Binder mutations at a mixed polar and hydrophobic site on a bacterial virulence factor domain-containing protein

A surface that mixes aromatic rings and methionines with charged and amide groups poses a double problem: a binder must cover the nonpolar patches while compensating any polar group that it strips of water. The site on this target, a bacterial virulence factor domain-containing protein, is such a surface, spread over helices, strands and loops. All structures and binding effects described here are predicted by computation, and none is measured in the laboratory.

Target sequence: MAQVRIMYWKDIPYGVRASDEGGRVSRQLPPEFQEAVDAAAMAEGATSQEDYQAGLSWGPPQERLGPPAAAADAVVAEIVAAYPQERLDTLARRRVE

Starting design, a helical minibinder of 63 residues: SKEETIREIKRYIRRIAEVRGNKEEVRALLRELMELIFEYPDDPEFLAFQARRLIIFDRLRSQ

Predicted complex (target, then binder):
Amino acid sequence: MAQVRIMYWKDIPYGVRASDEGGRVSRQLPPEFQEAVDAAAMAEGATSQEDYQAGLSWGPPQERLGPPAAAADAVVAEIVAAYPQERLDTLARRRVE
Amino acid sequence: SKEETIREIKRYIRRIAEVRGNKEEVRALLRELMELIFEYPDDPEFLAFQARRLIIFDRLRSQ
């Protein structure tokens, strides 16, 4: 069993970390996710180190079968499916509508 | 190692400064820089590099 957590920048997925007794793996999401985070941070003026760090948070731990690498890859695939480009664009443009 | 990754990150930042007039090359270097920074995504020094990367990216976008 591996424990998996999603790192978010505010409400946008930013990365995945998985771990078990034998090791830890970090996975970067596909580039459109970092691009959405970058756009959101710039739109909010959160470009200083302190402001950027303040947006980061870890989601709740999840239990996954398999070693950390397989667990992380499974969660990445789920995130990609849950966040089509349209959703990422909407999240990145969170301004007063 | 963490120290080696930091050296690589600094090398990429220096390279970006050297080629700053070439948007495509800067963009490619920024992508590789992201991969290095993400090796230690919750380390304070690496978060500082992420913020620095964001400033570079913003300048690339804004002309």
């Amino acid at each position: 069993m591996a424990q998996v957590r999603i790192m978010y920048w505010k409400d946008i997925p930013y990365g995945v970390r998985a771990s078990d007794e034998g090791g830890r793996v970090s996975r970067q999401l596909p580039p459109e996710f970092q691009e959405a985070v970058d756009a959101a941070a710039m739109a909010e003026g959160a470009t200083s180190q302190e402001d950027y760090q303040a947006g980061l948070s870890w989601g709740p731990p999840q239990e996954r079968l398999g070693p950390p690498a397989a667990a992380a890859d499974a969660v990445v695939a789920e995130i990609v499916a849950a966040y089509p480009q349209e959703r990422l664009d909407t999240l990145a443009r969170r301004r007063v509508e | 190692s963490k120290e080696e990754t930091i050296r690589e990150i600094k090398r990429y930042i220096r390279r970006i400064a050297e080629v700053r007039g070439n948007k495509e090359e800067v963009r490619a270097l920024l992508r590789e820089l992201m991969e290095l920074i993400f090796e230690y995504p919750d380390d304070p020094e690496f978060l500082a590099f992420q913020a620095r990367r964001l400033i570079i990216f913003d300048r690339l976008r804004s002309q």

Each step makes one mutation in the template, meaning the best design so far, and is compared with it. Mutations always refer to the binder.

1. With D58→I, the binder is predicted to hold the target more loosely than the template does. The mutation replaces a carboxylate in helix 3 with a branched hydrocarbon. Neither design can be placed reliably on the target, so no contact explains the loss. D58 stays.

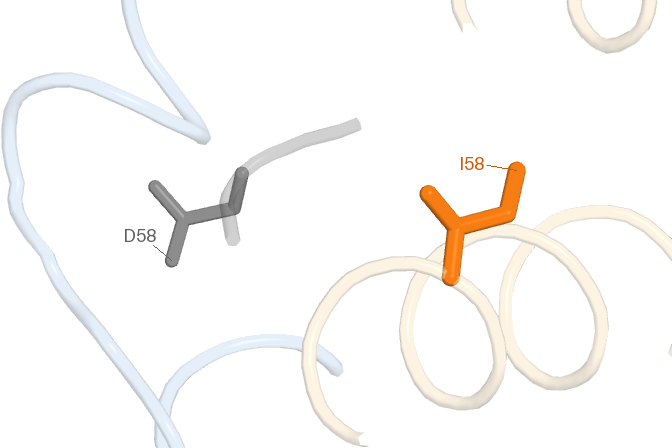
D58→I with the old binder laid onto the new pose, the old side chain gray and the new one orange; target residues, blue in the close-ups, are too distant to be drawn here. Dashes in these pictures mark polar contacts in a single prediction; the discussion ignores those that don't recur across predictions.

2. The P44→Q mutation seems to do nothing for predicted binding. It exchanges a rigid ring early in helix 3 for a flexible amide, but the binding geometry remains uncertain with either residue. The template keeps its proline.

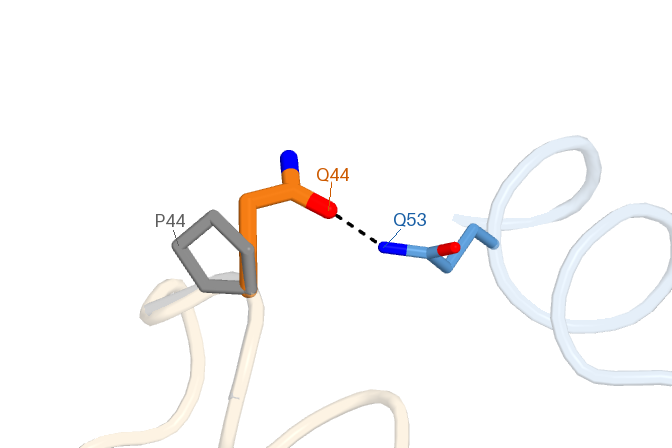
P44→Q beside target Q53.

3. For the D58→W variant, the modelled interface is weaker. A large aromatic ring, like isoleucine before it, fares worse than aspartate. This may reflect a preference for a small or charged residue, though neither design docks consistently enough to show why. D58 again stays.

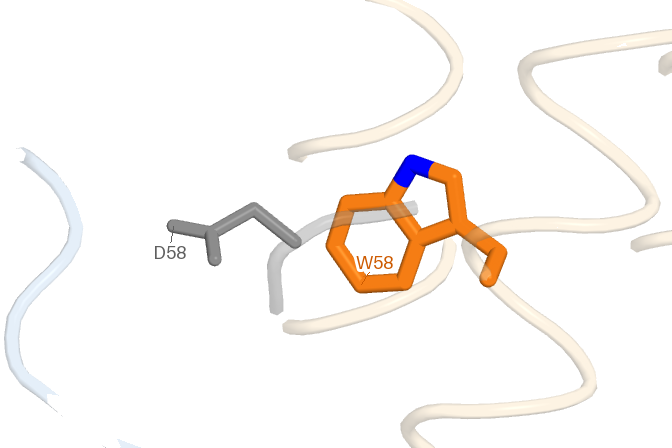
D58→W with the old binder laid onto the new pose and no target residue near enough to draw.

4. Against the template, the E35→N variant roughly ties on predicted affinity. Shortening this helix 2 side chain and removing its charge leaves the binder's placement unresolved, and the mutation is not kept.

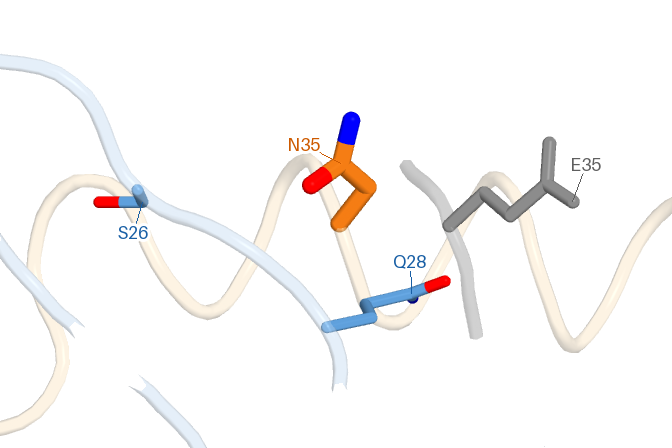
E35→N with target S26 and Q28.

5. With L47→V, the binder is predicted to grip the target more tightly. A well-defined complex now emerges, in which V47 of helix 3 rests against Y52 and Q53 on a target helix. Valine is one carbon shorter than leucine and plausibly lets the two helices settle together, although there are no dependable leucine contacts for comparison. This variant becomes the template.

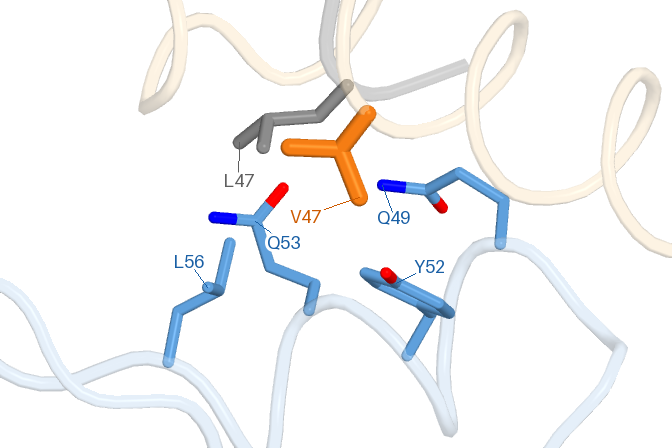
L47→V among target Q49, Y52, Q53 and L56.

6. The Q50→I mutation appears to hurt predicted binding severely. In the template, Q50 of helix 3 forms a hydrogen bond with target Y14 and lies against target Y52, linking a strand and a helix of the site. The isoleucine side chain cannot make that bond, which probably contributes to the variant having no settled position on the target. Q50 is retained.

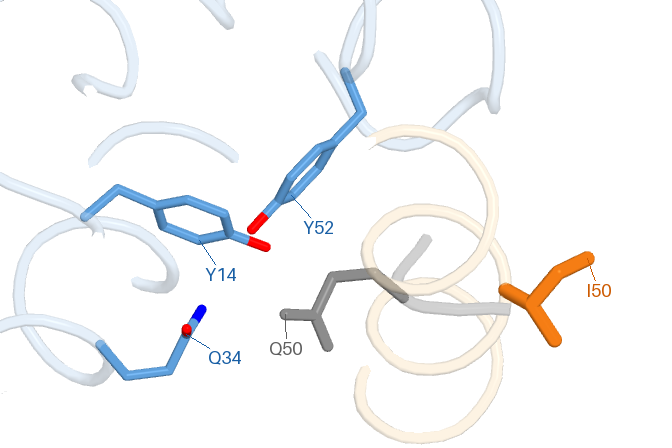
Q50→I laid onto the earlier design's pose, with target Y14, Q34 and Y52.

7. For the V47→A variant, computed binding is worse. Valine's contacts with target Y52 and Q53 give way to an uncertain binding geometry. A lone methyl group is probably too small to fill the space between the helices, so V47 stays.

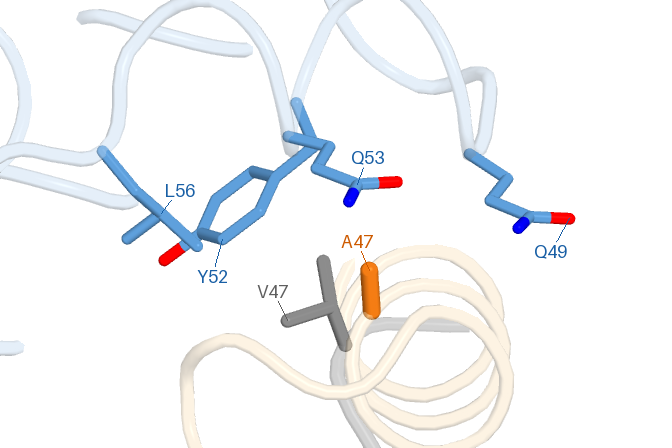
V47→A with target Q49, Y52, Q53 and L56.

8. Against the template, the D42→P variant loses heavily on predicted affinity. D42, in the loop between binder helices 2 and 3, touches target M7 and forms a hydrogen bond with target W58. With proline, no reliable complex is modelled. Proline both removes the carboxylate and restricts the backbone, and either effect could be responsible. The aspartate is kept.

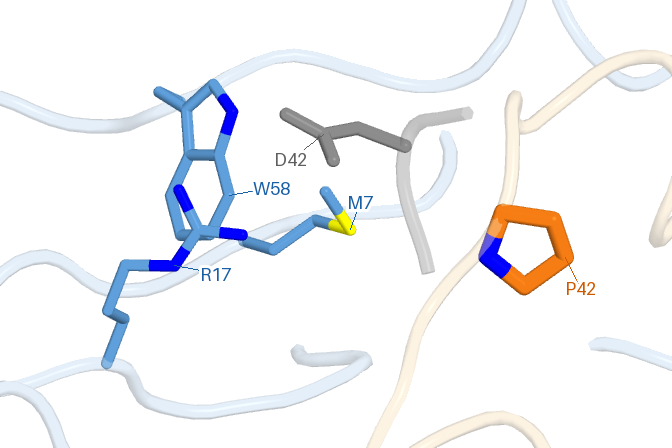
D42→P laid onto the earlier design's pose, with target M7, R17 and W58.

9. With F38→Y, the binder is expected to bind more loosely. F38 of helix 2 lies against target Y14, G15 and Q28, where the glycine's lack of a side chain lets a ring approach the strand. The tyrosine variant has no dependable placement, which suggests that its added hydroxyl lacks either room or a polar partner. F38 remains.

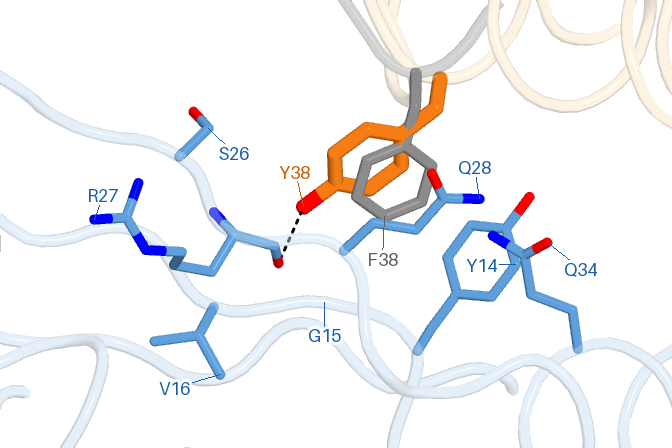
F38→Y with surrounding target residues, including Y14, G15, R27 and Q28.

10. The M34→A mutation seems to help predicted binding. Both side chains contact target Q34 from helix 2, and the new contacts arise in binder helix 3: A51 meets target S48, while F57 and R61 meet target M42. Removing the bulky methionine may allow the whole binder to seat more closely. The template now carries L47→V + M34→A.

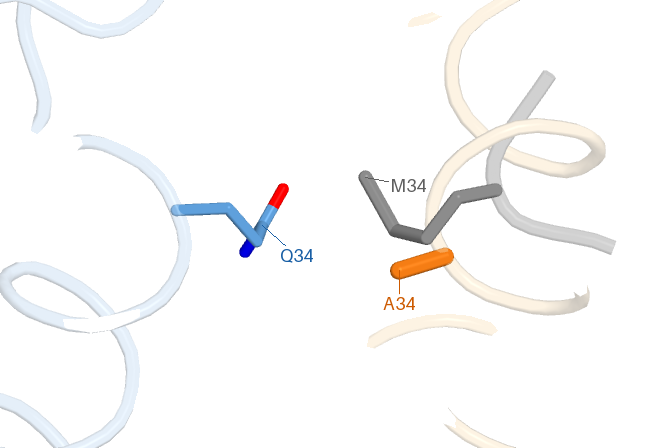
M34→A beside target Q34.

11. For the L54→A variant, the interface is predicted to bind worse. L54 of helix 3 spans target D38, M42, T47 and Y52, whereas alanine reaches only D38. Binder D42 also loses its contact with target M7 and its salt bridge to target R17, and binder A51 leaves target S48. Gains elsewhere, including a salt bridge from binder R27 to target E35, apparently fail to compensate for the emptied space. The mutation is dropped.

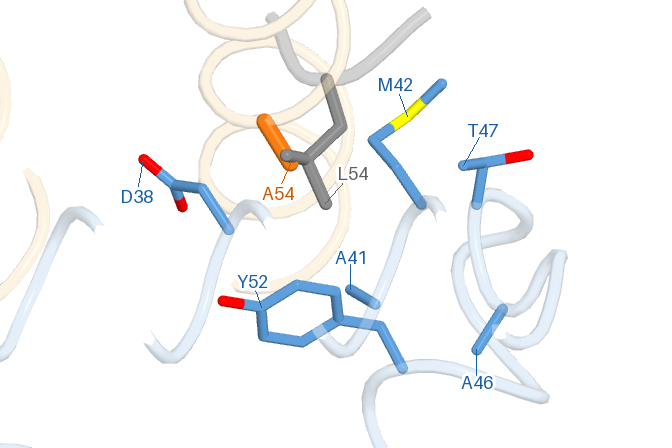
L54→A with nearby target residues, including D38, M42, T47 and Y52.

12. Against the template, the V47→H variant loses by a wide margin on computed affinity. Histidine gains a hydrogen bond to target Q53 and touches target L56, but gives up valine's contact with target Y52. Farther away, binder D42 parts from target M7. Other contacts appear, among them a hydrogen bond from binder Q50 to target Y52, yet the larger polar ring probably disturbs the fit more than these additions repay. V47 stays.

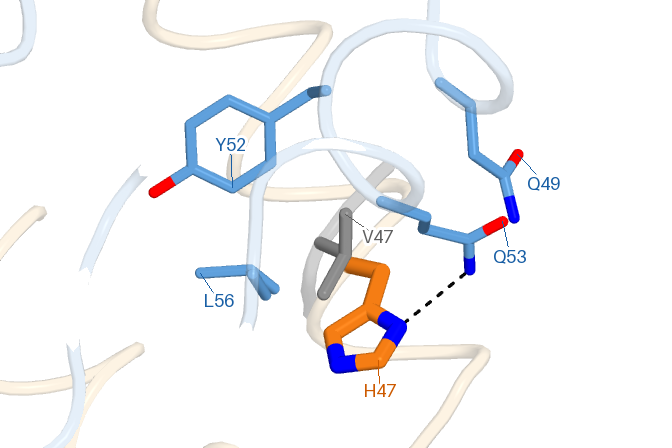
V47→H among target Q49, Y52, Q53 and L56.

13. With R31→K, the binder is predicted to hold the target much as the template does. R31 of helix 2 only grazes target E35, and lysine keeps the positive charge without making any lasting contact. The position appears peripheral, and the template is unchanged.

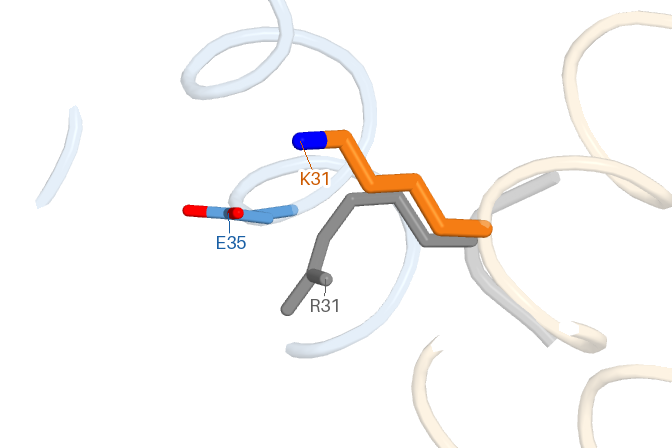
R31→K near target E35.

14. The V47→A mutation, now made in the template containing A34, appears to hurt predicted binding greatly. Alanine keeps the contact with target Q53 but loses target Y52. The binder loop shifts as well, with P41 and D42 settling against target W58 and D42 leaving target M7, while binder A51 trades target S48 for Q49. As in step 7, alanine seems too small to seat helix 3, and valine is retained.

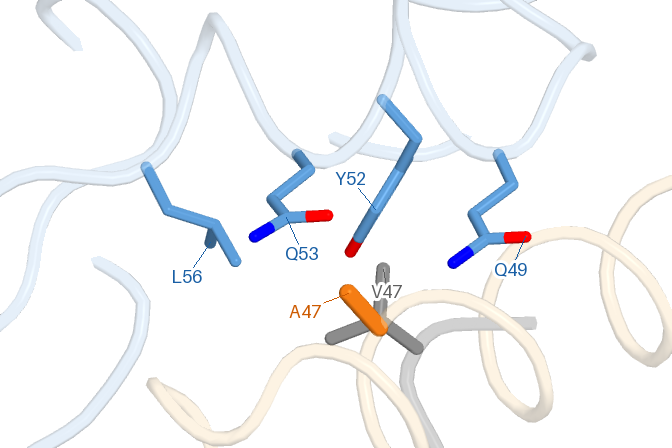
V47→A beside target Q49, Y52, Q53 and L56.

15. For the I55→R variant, the modelled interface binds better. I55 of helix 3 merely brushes T47 in a target loop, whereas arginine lies against that residue and forms a hydrogen bond with its backbone. A long side chain tipped with hydrogen-bond donors plausibly suits this polar loop. The backbone of binder P44 also gains a hydrogen bond to target Q49, and binder V47 exchanges target Y52 for L56, so losing that tyrosine contact is not always costly. R55 joins the template.

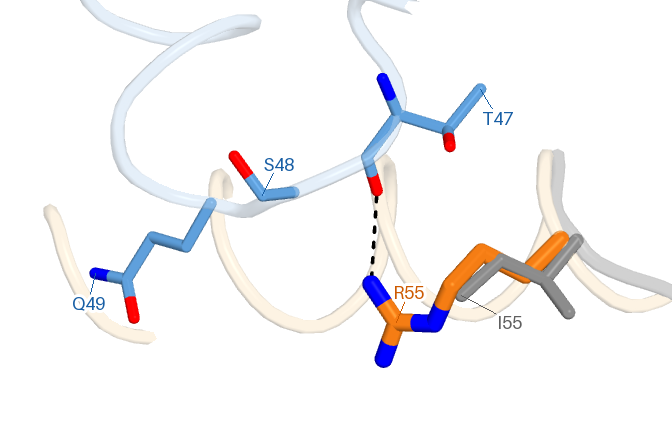
I55→R with target T47, S48 and Q49.

16. Against the template, the F57→I variant is about level on predicted affinity. Either side chain rests on target M42 from helix 3, suggesting that an aliphatic group covers this methionine about as well as an aromatic ring does. F57 is kept.

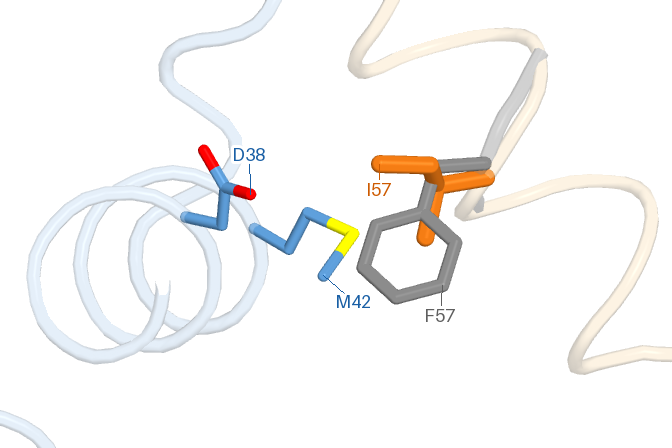
F57→I with target D38 and M42.

17. With L54→H, the binder is expected to bind the target more tightly. In the current template, leucine touches target D38 and Y52. Histidine preserves both contacts, adds target T47 and forms a hydrogen bond with D38, so it probably fills the space while also giving the acidic residue a partner. Elsewhere, binder F38 reaches target R27, and binder V47 returns from target L56 to Y52. The mutation is carried forward.

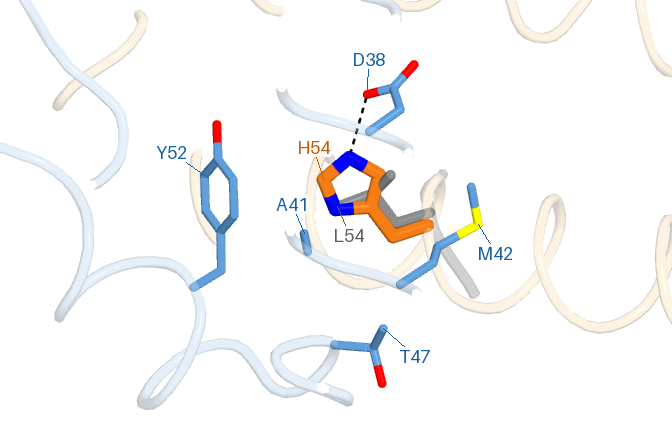
L54→H among target D38, A41, M42, T47 and Y52.

The best design in the series carries M34→A + L47→V + L54→H + I55→R. It ranks far above the starting design in predicted binding, and its interface is modelled with confidence.

Final sequence: SKEETIREIKRYIRRIAEVRGNKEEVRALLRELAELIFEYPDDPEFVAFQARRHRIFDRLRSQ

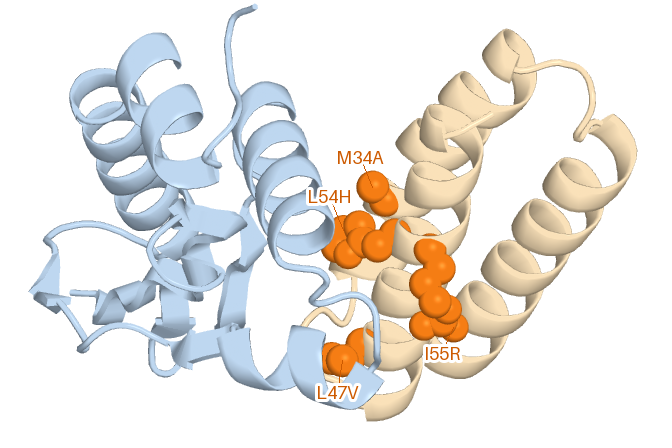
The whole final complex, with the target pale blue, the binder pale orange and the side chains that differ from the start as orange spheres.

The predictions favor a binder that lays helix 3 along the target's helices and the loop between them, with side chains matched closely in size. Binder position 47, facing target Y52 and Q53, does best with a compact hydrophobic residue: valine outranks leucine, alanine and histidine. Position 50 favors glutamine, which bonds to target Y14. Position 54 favors bulk combined with a hydrogen-bonding group for target D38, as in histidine, and position 55 favors arginine, which reaches the backbone of target T47. Binder R53 also forms a salt bridge with target D38, although no mutation tests its contribution.

On the target's strands, the models favor phenylalanine at binder position 38, lying over target Y14 and G15, and aspartate at position 42, paired with target R17 and W58. Nearby, alanine is preferred to methionine at binder position 34. Around target M42, binder position 57 accepts either hydrophobic residue tried, while position 58 favors aspartate over isoleucine or tryptophan, on evidence limited to designs of uncertain placement. Binder positions 31, 35 and 44 each tolerate the one substitution made.

The predictions argue against trimming binder positions 47 or 54 to alanine, enlarging position 47, adding a hydroxyl to F38, and replacing Q50 or D42 with side chains that cannot form hydrogen bonds. An added hydrogen bond appears to improve predicted affinity only when the residue that supplies it also fits the available space.